Side-chain requirements of a nanobody designed against a bacterial thioredoxin

A surface that mixes nonpolar side chains with exposed polar groups poses a double problem: a binder must shield the former from water without leaving the latter short of hydrogen-bond partners. The site examined here, on thioredoxin from Delongbacteria bacterium, was such a surface, and the binder was a nanobody. All complexes were modelled, and all binding outcomes were predicted rather than measured.

Target sequence: MGALHVSDKDFNKEVIKSDIPVLVDCWAEWCGPCRMVGPVIDKLADEYKGKFKITKLDVDHNRETATKYQIQSIPTMMIFVKGEVVDGFIGAHPEASIRAKLDKYIK

Starting nanobody sequence: QVQLQESGGGLVQAGGSLRLSCAASGRTFSIAAMGWFRQAPGKEREFVAAIRWSGGSTKYVDSVKGRFTISRDNSKNTVYLEMNSLKPEDTAVYYCGAQTYNLGLLHVEAFYKYWGQGTQVTVSS

Structure prediction before any mutation:
Amino acid sequence: MGALHVSDKDFNKEVIKSDIPVLVDCWAEWCGPCRMVGPVIDKLADEYKGKFKITKLDVDHNRETATKYQIQSIPTMMIFVKGEVVDGFIGAHPEASIRAKLDKYIK
Amino acid sequence: QVQLQESGGGLVQAGGSLRLSCAASGRTFSIAAMGWFRQAPGKEREFVAAIRWSGGSTKYVDSVKGRFTISRDNSKNTVYLEMNSLKPEDTAVYYCGAQTYNLGLLHVEAFYKYWGQGTQVTVSS
Repeated sequence: MGALHVSDKDFNKEVIKSDIPVLVDCWAEWCGPCRMVGPVIDKLADEYKGKFKITKLDVDHNRETATKYQIQSIPTMMIFVKGEVVDGFIGAHPEASIRAKLDKYIK
Repeated sequence: QVQLQESGGGLVQAGGSLRLSCAASGRTFSIAAMGWFRQAPGKEREFVAAIRWSGGSTKYVDSVKGRFTISRDNSKNTVYLEMNSLKPEDTAVYYCGAQTYNLGLLHVEAFYKYWGQGTQVTVSS
């Protein structure tokens, strides 16, 4: 199953209008650290299903969204609540750190 | 690697003005943006204002628009927060933060890597 891949075309529907918190993992194929964290993100997507929507955005193929949120370094993760960025990560982080931050927004 | 030092806080009557300064030292060439956050007693730290180092674009929280102005002096590696028409609800510890290499969203605290120790601003009624 894994994380939902979002694009410029469905970002509003899948992320902004989501009824639950959304994590957006900004990545690209050329990014080694992104590929290392990717499996962790996919695992968390399955585990948090229904409580936290876990998504990935390929910044090379979704320039409109990447520009809107000023993504200038990857991996970058954004946490959306009610359509607004409220938290995030810059750079790769261990699974435990990611879990702790996700759990902050589930209650 | 980057050290931030706030100054200029104090006690002021409502309607008054203060100017906060934040001087950066160390590896300042890596600074991409600087901003101000504040924390009132019993509340979470909230974004106030930020400015990009290159180009000088700014962002403000709505509650301070028209009253606060952020500016920078690149020669001194310093940002300033001019606070006018101060209200008791502006009372807080004001913290300076810096974003490096990654120009993330200016209002998102998690994207600030370096922080000062804070300066108290108290606005009496």

Numbering ran sequentially along each chain, without an antibody scheme. The site joined the end of a target helix and the following loop (T67 to S73) to a largely nonpolar strand (V85 to I90). The nanobody approached mainly through its third complementarity-determining region (CDR3). Each mutant was made from, and compared with, the best design up to that point, termed the parent sequence.

The edit H107F replaced a CDR3 histidine that only grazed target V85. This mutant behaved in the predictions as a compromised binder and was set aside. No reliable binding arrangement emerged, so the contacts could not explain the preference for histidine.

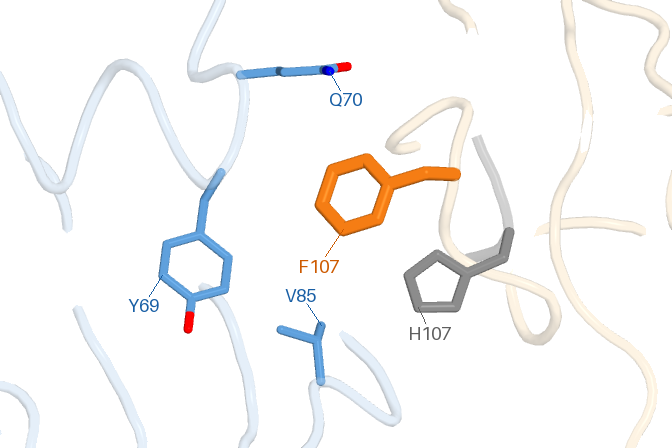
H107F beside target Y69, Q70 and V85, with the old side chain in gray, the new one in orange and target residues in blue. Throughout, dashed lines are the polar contacts of just the one model drawn; the text counts only contacts that most of the models share.

In CDR2, R52L removed an arginine that hydrogen-bonded to target Q70. It could be regarded as a neutral edit for predicted binding, and the parent sequence stood. The leucine made no persistent contact, which suggested that the lost bond had been worth little, as is common where water competes for polar groups.

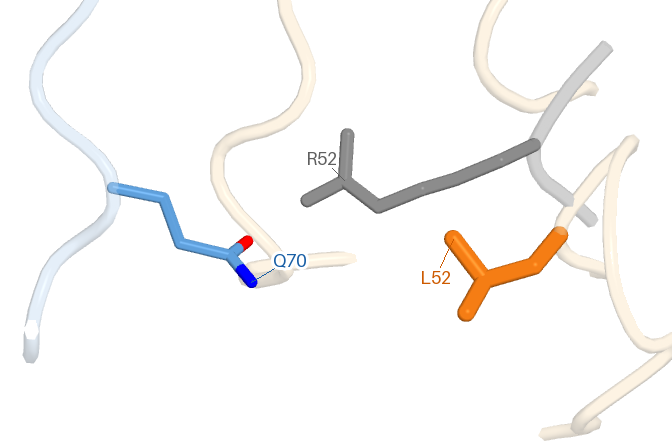
R52L beside target Q70.

L105N and F111Y made two CDR3 side chains more polar. The leucine had rested against target Y69 and V85, and the phenylalanine against target G88, F89 and I90. Under these edits, computed affinity moved downward, and neither was kept. The mutant could not be placed with confidence. Burying an amide or a hydroxyl against nonpolar surface was a plausible cost, although the two effects could not be separated.

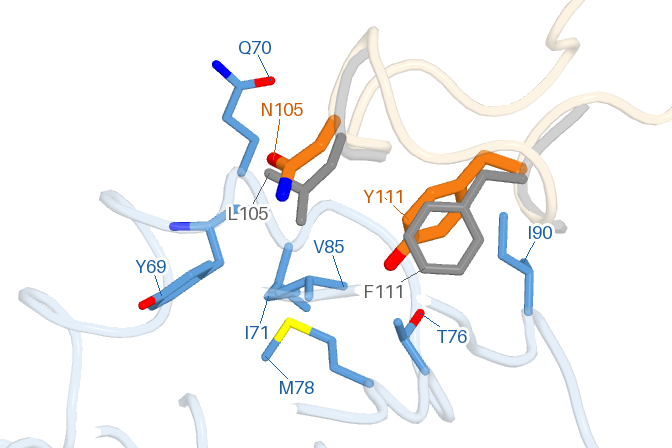
L105N and F111Y with target residues including Y69, M78, V85 and I90.

F29D put a negative charge in place of a CDR1 phenylalanine that had no lasting contact with the target. If this edit were made, the nanobody would be expected to bind about equally well, and it was not adopted. The aspartate also stayed clear of the target, consistent with a position outside the interface.

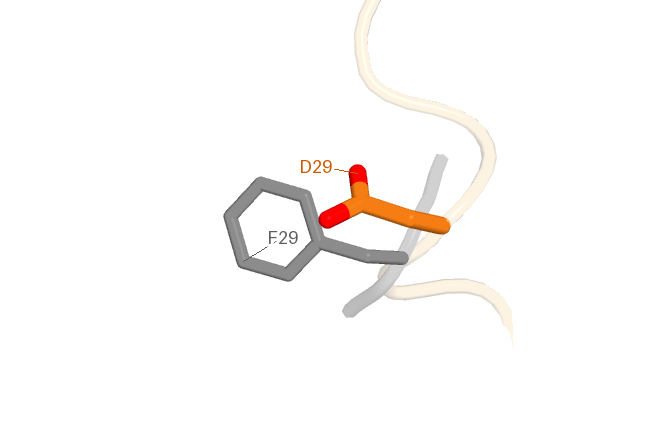
F29D, with no target residue near enough to be drawn.

R52L was next combined with N102S and L105V. The arginine had bonded to target Q70, the asparagine had lain against target S73, and the leucine had covered target Y69 and V85. With the three edits introduced, predicted affinity fell, and the parent sequence was retained. No dependable complex was obtained. Since R52L alone had been neutral, the loss probably involved one or both of the shortened CDR3 side chains in this combination.

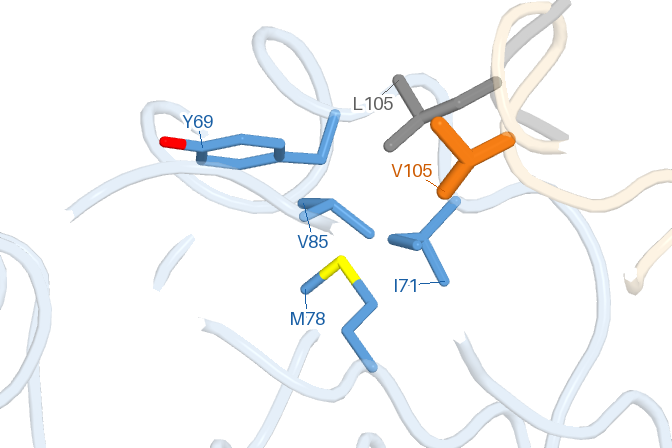
L105V among target Y69, I71, M78 and V85.

Another mutant joined L105V to Y101H and G104R. In the parent sequence, Y101 had no consistent partner, G104 just reached target Q70, and L105 lay on target Y69 and V85. The effect of these edits was to raise predicted affinity, and the mutant became the parent sequence.

Binder H101 now met target I90. R104 lay along target Y69 and Q70, hydrogen-bonding to Q70 and pairing its own backbone with that of Y69. V105 kept only target V85, while binder L103 gained target I71 and binder V108 gained target V86. The loop appeared to have settled across both parts of the site, matching polar groups on one side and covering nonpolar ones on the other, though no single edit could be credited.

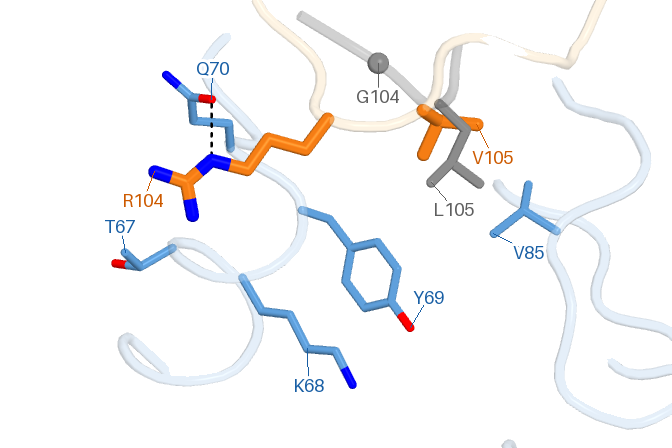
G104R and L105V with target T67, K68, Y69, Q70 and V85.

R104F exchanged that arginine, with its packing and hydrogen bonds at target Y69 and Q70, for an aromatic residue. The mutant was modelled as a weaker binder and was discarded. Phenylalanine still touched both residues, but both hydrogen bonds disappeared, including the one between backbones. Bulk alone therefore seemed insufficient to hold the loop against this polar helix end.

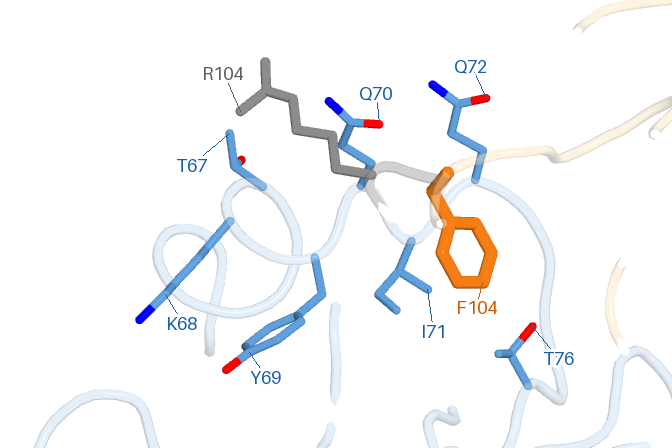
R104F with target T67 to Q72 and T76.

N102G and V108M altered an asparagine that brushed target Q70 and Q72 and a valine seated on target V85, V86 and D87. The pair amounted to a large downgrade in predicted binding and was rejected. The resulting complex was too uncertain to interpret. Glycine may have loosened the loop, or the longer methionine may have fitted poorly against the strand.

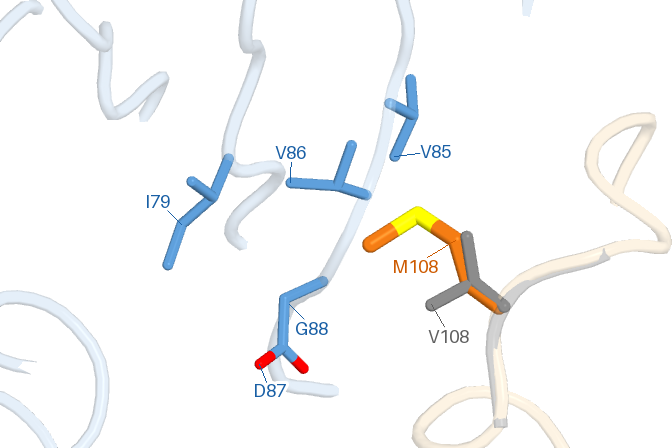
V108M with target I79 and V85 to G88.

N102S alone shortened the same asparagine at the fringe of target Q70 and Q72. Under this edit, modelled affinity scarcely moved, and the asparagine stayed. Serine made only glancing contact with target Y69, Q70 and Q72, and binder R104 lost its hydrogen bond to target Q70. That bond thus appeared dispensable.

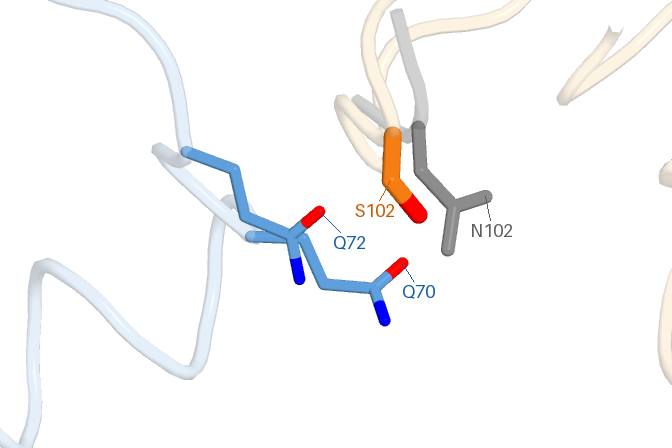
N102S beside target Q70 and Q72.

H101Y and R104G restored two starting residues, replacing the histidine on target I90 and the arginine bonded to target Y69 and Q70. If both were reverted, the nanobody was predicted to bind worse, so the parent sequence remained. The tyrosine found no stable partner, and the glycine merely skimmed target Y69 and Q70. Because binder V105 was still present, L105V alone seemed unable to account for the earlier gain.

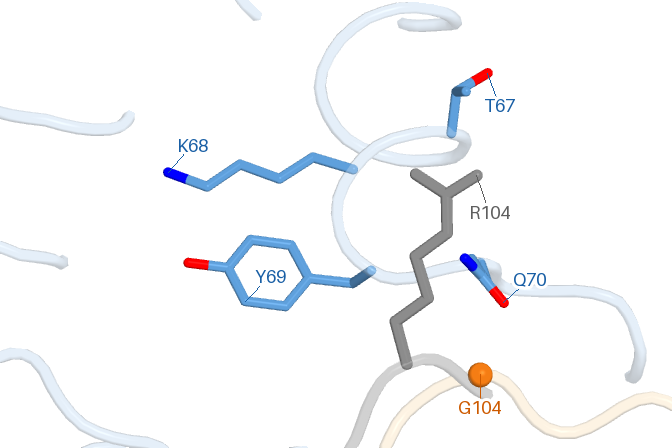
R104G with target T67, K68, Y69 and Q70.

R104Y, V105Y and V108N changed the arginine at target Y69 and Q70, the valine on target V85, and the valine spanning target V85 to D87. With these edits in place, computed affinity fell sharply, and none was carried forward. The model gave no trustworthy placement. Two added rings might have crowded the interface, and asparagine would have offered the strand a polar group where a hydrocarbon had been.

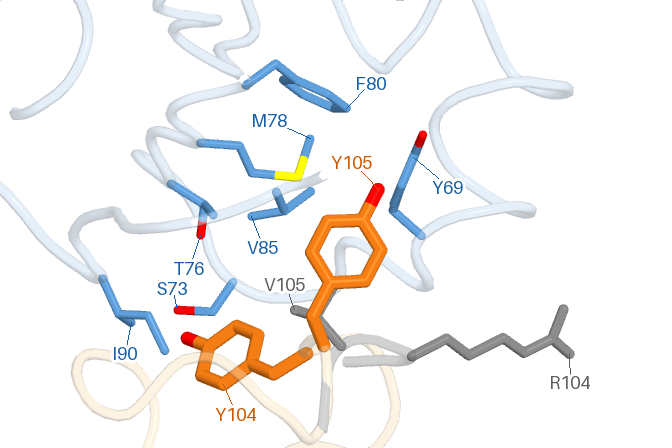
R104Y and V105Y with target residues including Y69, M78, F80 and V85.

Q99R and K113A lay at opposite ends of CDR3, where neither original residue engaged the target consistently. What the pair did was to raise expected affinity, and both edits entered the parent sequence. The new residues likewise stayed out of contact, but binder L103 and V105 each gained packing on target Y69, and binder R104 gained a hydrogen bond to the backbone of target K68. An indirect adjustment of loop shape was a reasonable inference, with the share of each edit unknown.

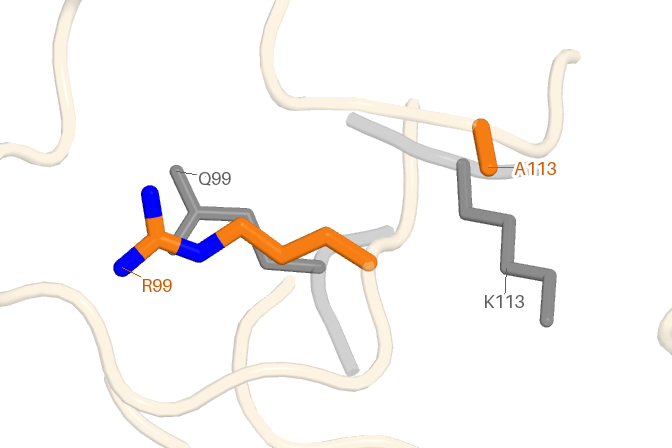
Q99R and K113A, with no target residue within drawing range.

L103I and V108I introduced isoleucine for a leucine on target Y69, I71 and T76 and for the valine on target V85 to D87. This mutant behaved as a severely compromised binder in the predictions and was dropped. Binder I108 preserved the contacts of valine, whereas I103 kept target I71 but traded Y69 and T76 for M78. Binder V105 also lost target Y69, and R104 its bond to target Q70. Branching next to the backbone at position 103 may have displaced the loop, although the extra bulk at 108 could not be excluded.

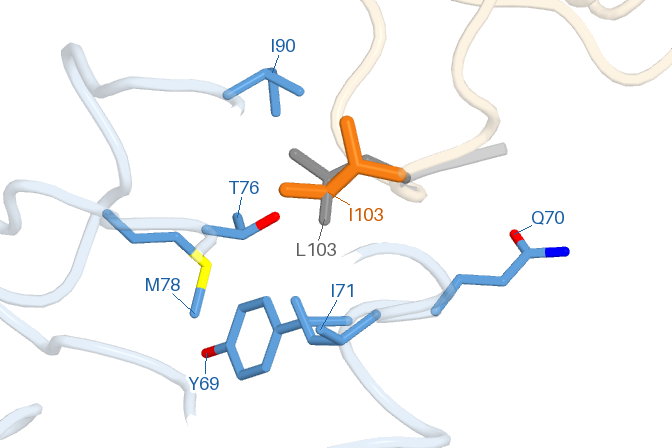
L103I with target residues including Y69, I71, T76 and M78.

L103V, R104Q and F111L shortened three side chains. The leucine had covered target Y69, I71 and T76, the arginine had bonded to target Q70 and the backbone of T67 to Y69, and the phenylalanine had lain over target G88 to I90. The set represented a major downgrade to modelled binding and was not retained. No convincing complex formed in the model. Reduced nonpolar coverage and the loss of arginine's reach and charge were both possible causes.

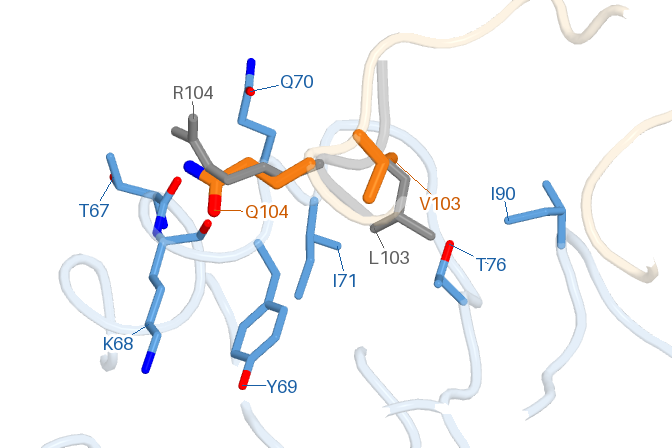
L103V and R104Q with target T67 to I71, T76 and I90.

L103I reappeared with V105I and A110E. The leucine had contacted target Y69, I71 and T76, the valine had contacted target Y69 and V85, and the alanine had lightly touched target D87, G88 and K101. Under these edits, predicted affinity moved steeply downward, leaving the parent sequence in place. The binding geometry was unresolved. Both mutants containing L103I had fared badly, but added bulk at 105, or repulsion between the glutamate and target D87, could also have contributed.

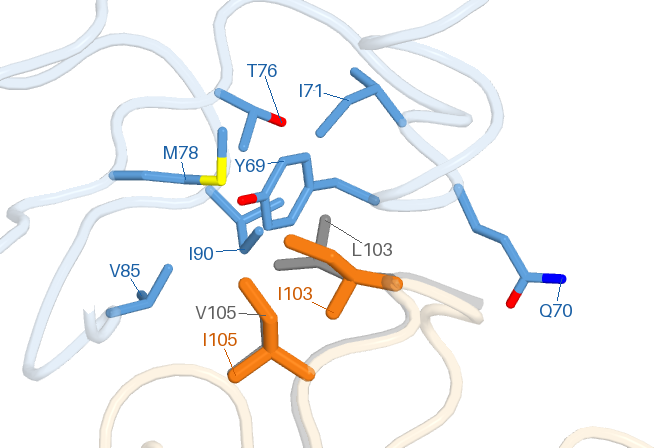
L103I and V105I with target residues including Y69, I71, M78 and V85.

G55D replaced a CDR2 glycine that had no sustained contact with the target. If it carried this edit, the nanobody was expected to bind better, and the mutant became the parent sequence. The aspartate found no regular partner either, and binder R104 lost its hydrogen bond to target Q70. The contacts did not explain the gain.

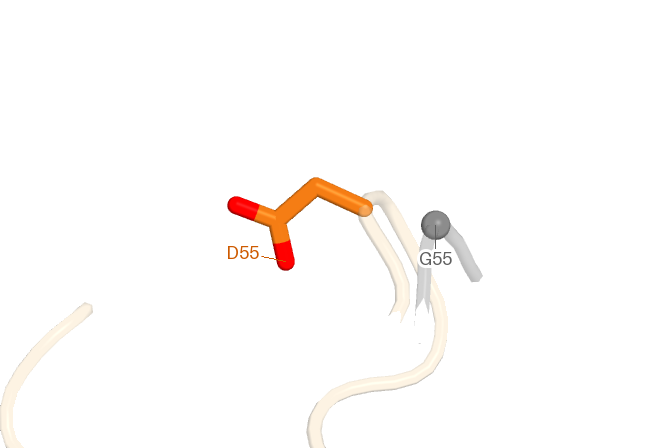
G55D, with no target residue close enough to appear.

The best design overall thus carried G55D, Q99R, Y101H, G104R, L105V and K113A. It was predicted to bind far better than the starting nanobody, although its interface was modelled with only moderate confidence.

Final nanobody sequence: QVQLQESGGGLVQAGGSLRLSCAASGRTFSIAAMGWFRQAPGKEREFVAAIRWSDGSTKYVDSVKGRFTISRDNSKNTVYLEMNSLKPEDTAVYYCGARTHNLRVLHVEAFYAYWGQGTQVTVSS

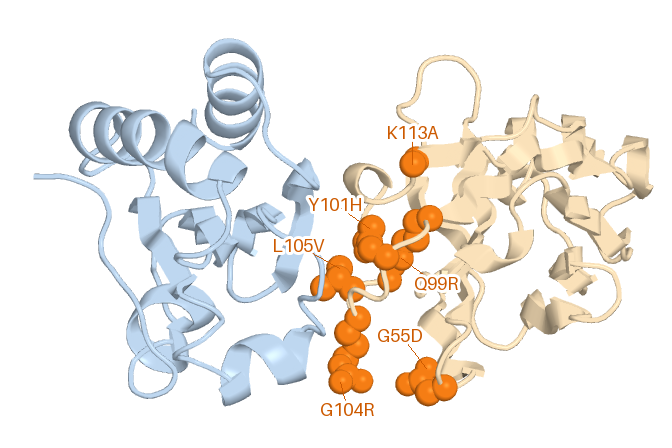
The whole final complex, with the target in pale blue, the binder in pale orange and side chains that differ from the start as orange spheres.

Taken together, the predictions favored a CDR3 that combined hydrogen bonds to the target backbone with closely fitted nonpolar packing. At binder position 104 they preferred arginine to phenylalanine, plausibly because a long, positive hydrogen-bond donor suits the exposed carbonyls at a helix end. Its bonds to the backbone of target T67, K68 and Y69 seemed to matter more than any bond to Q70. Histidine was preferred to phenylalanine at 107, where it bonded to the backbone of target V85 in the final model, and another histidine at 101 covered target I90.

The favored nonpolar set comprised leucine at 103 on target Y69 and I71, compact valines at 105 and 108 over target Y69 and V85 to D87, and phenylalanine at 111 across target V85 and G88 to I90. The predictions disfavored mutants that made this set more polar, enlarged the valines or placed a beta-branched residue at 103, although each of those warnings rested on combined edits. They tolerated the single substitutions made at binder positions 29, 52 and 102, and once the contacting residues were in place, further predicted gains came from positions outside direct contact.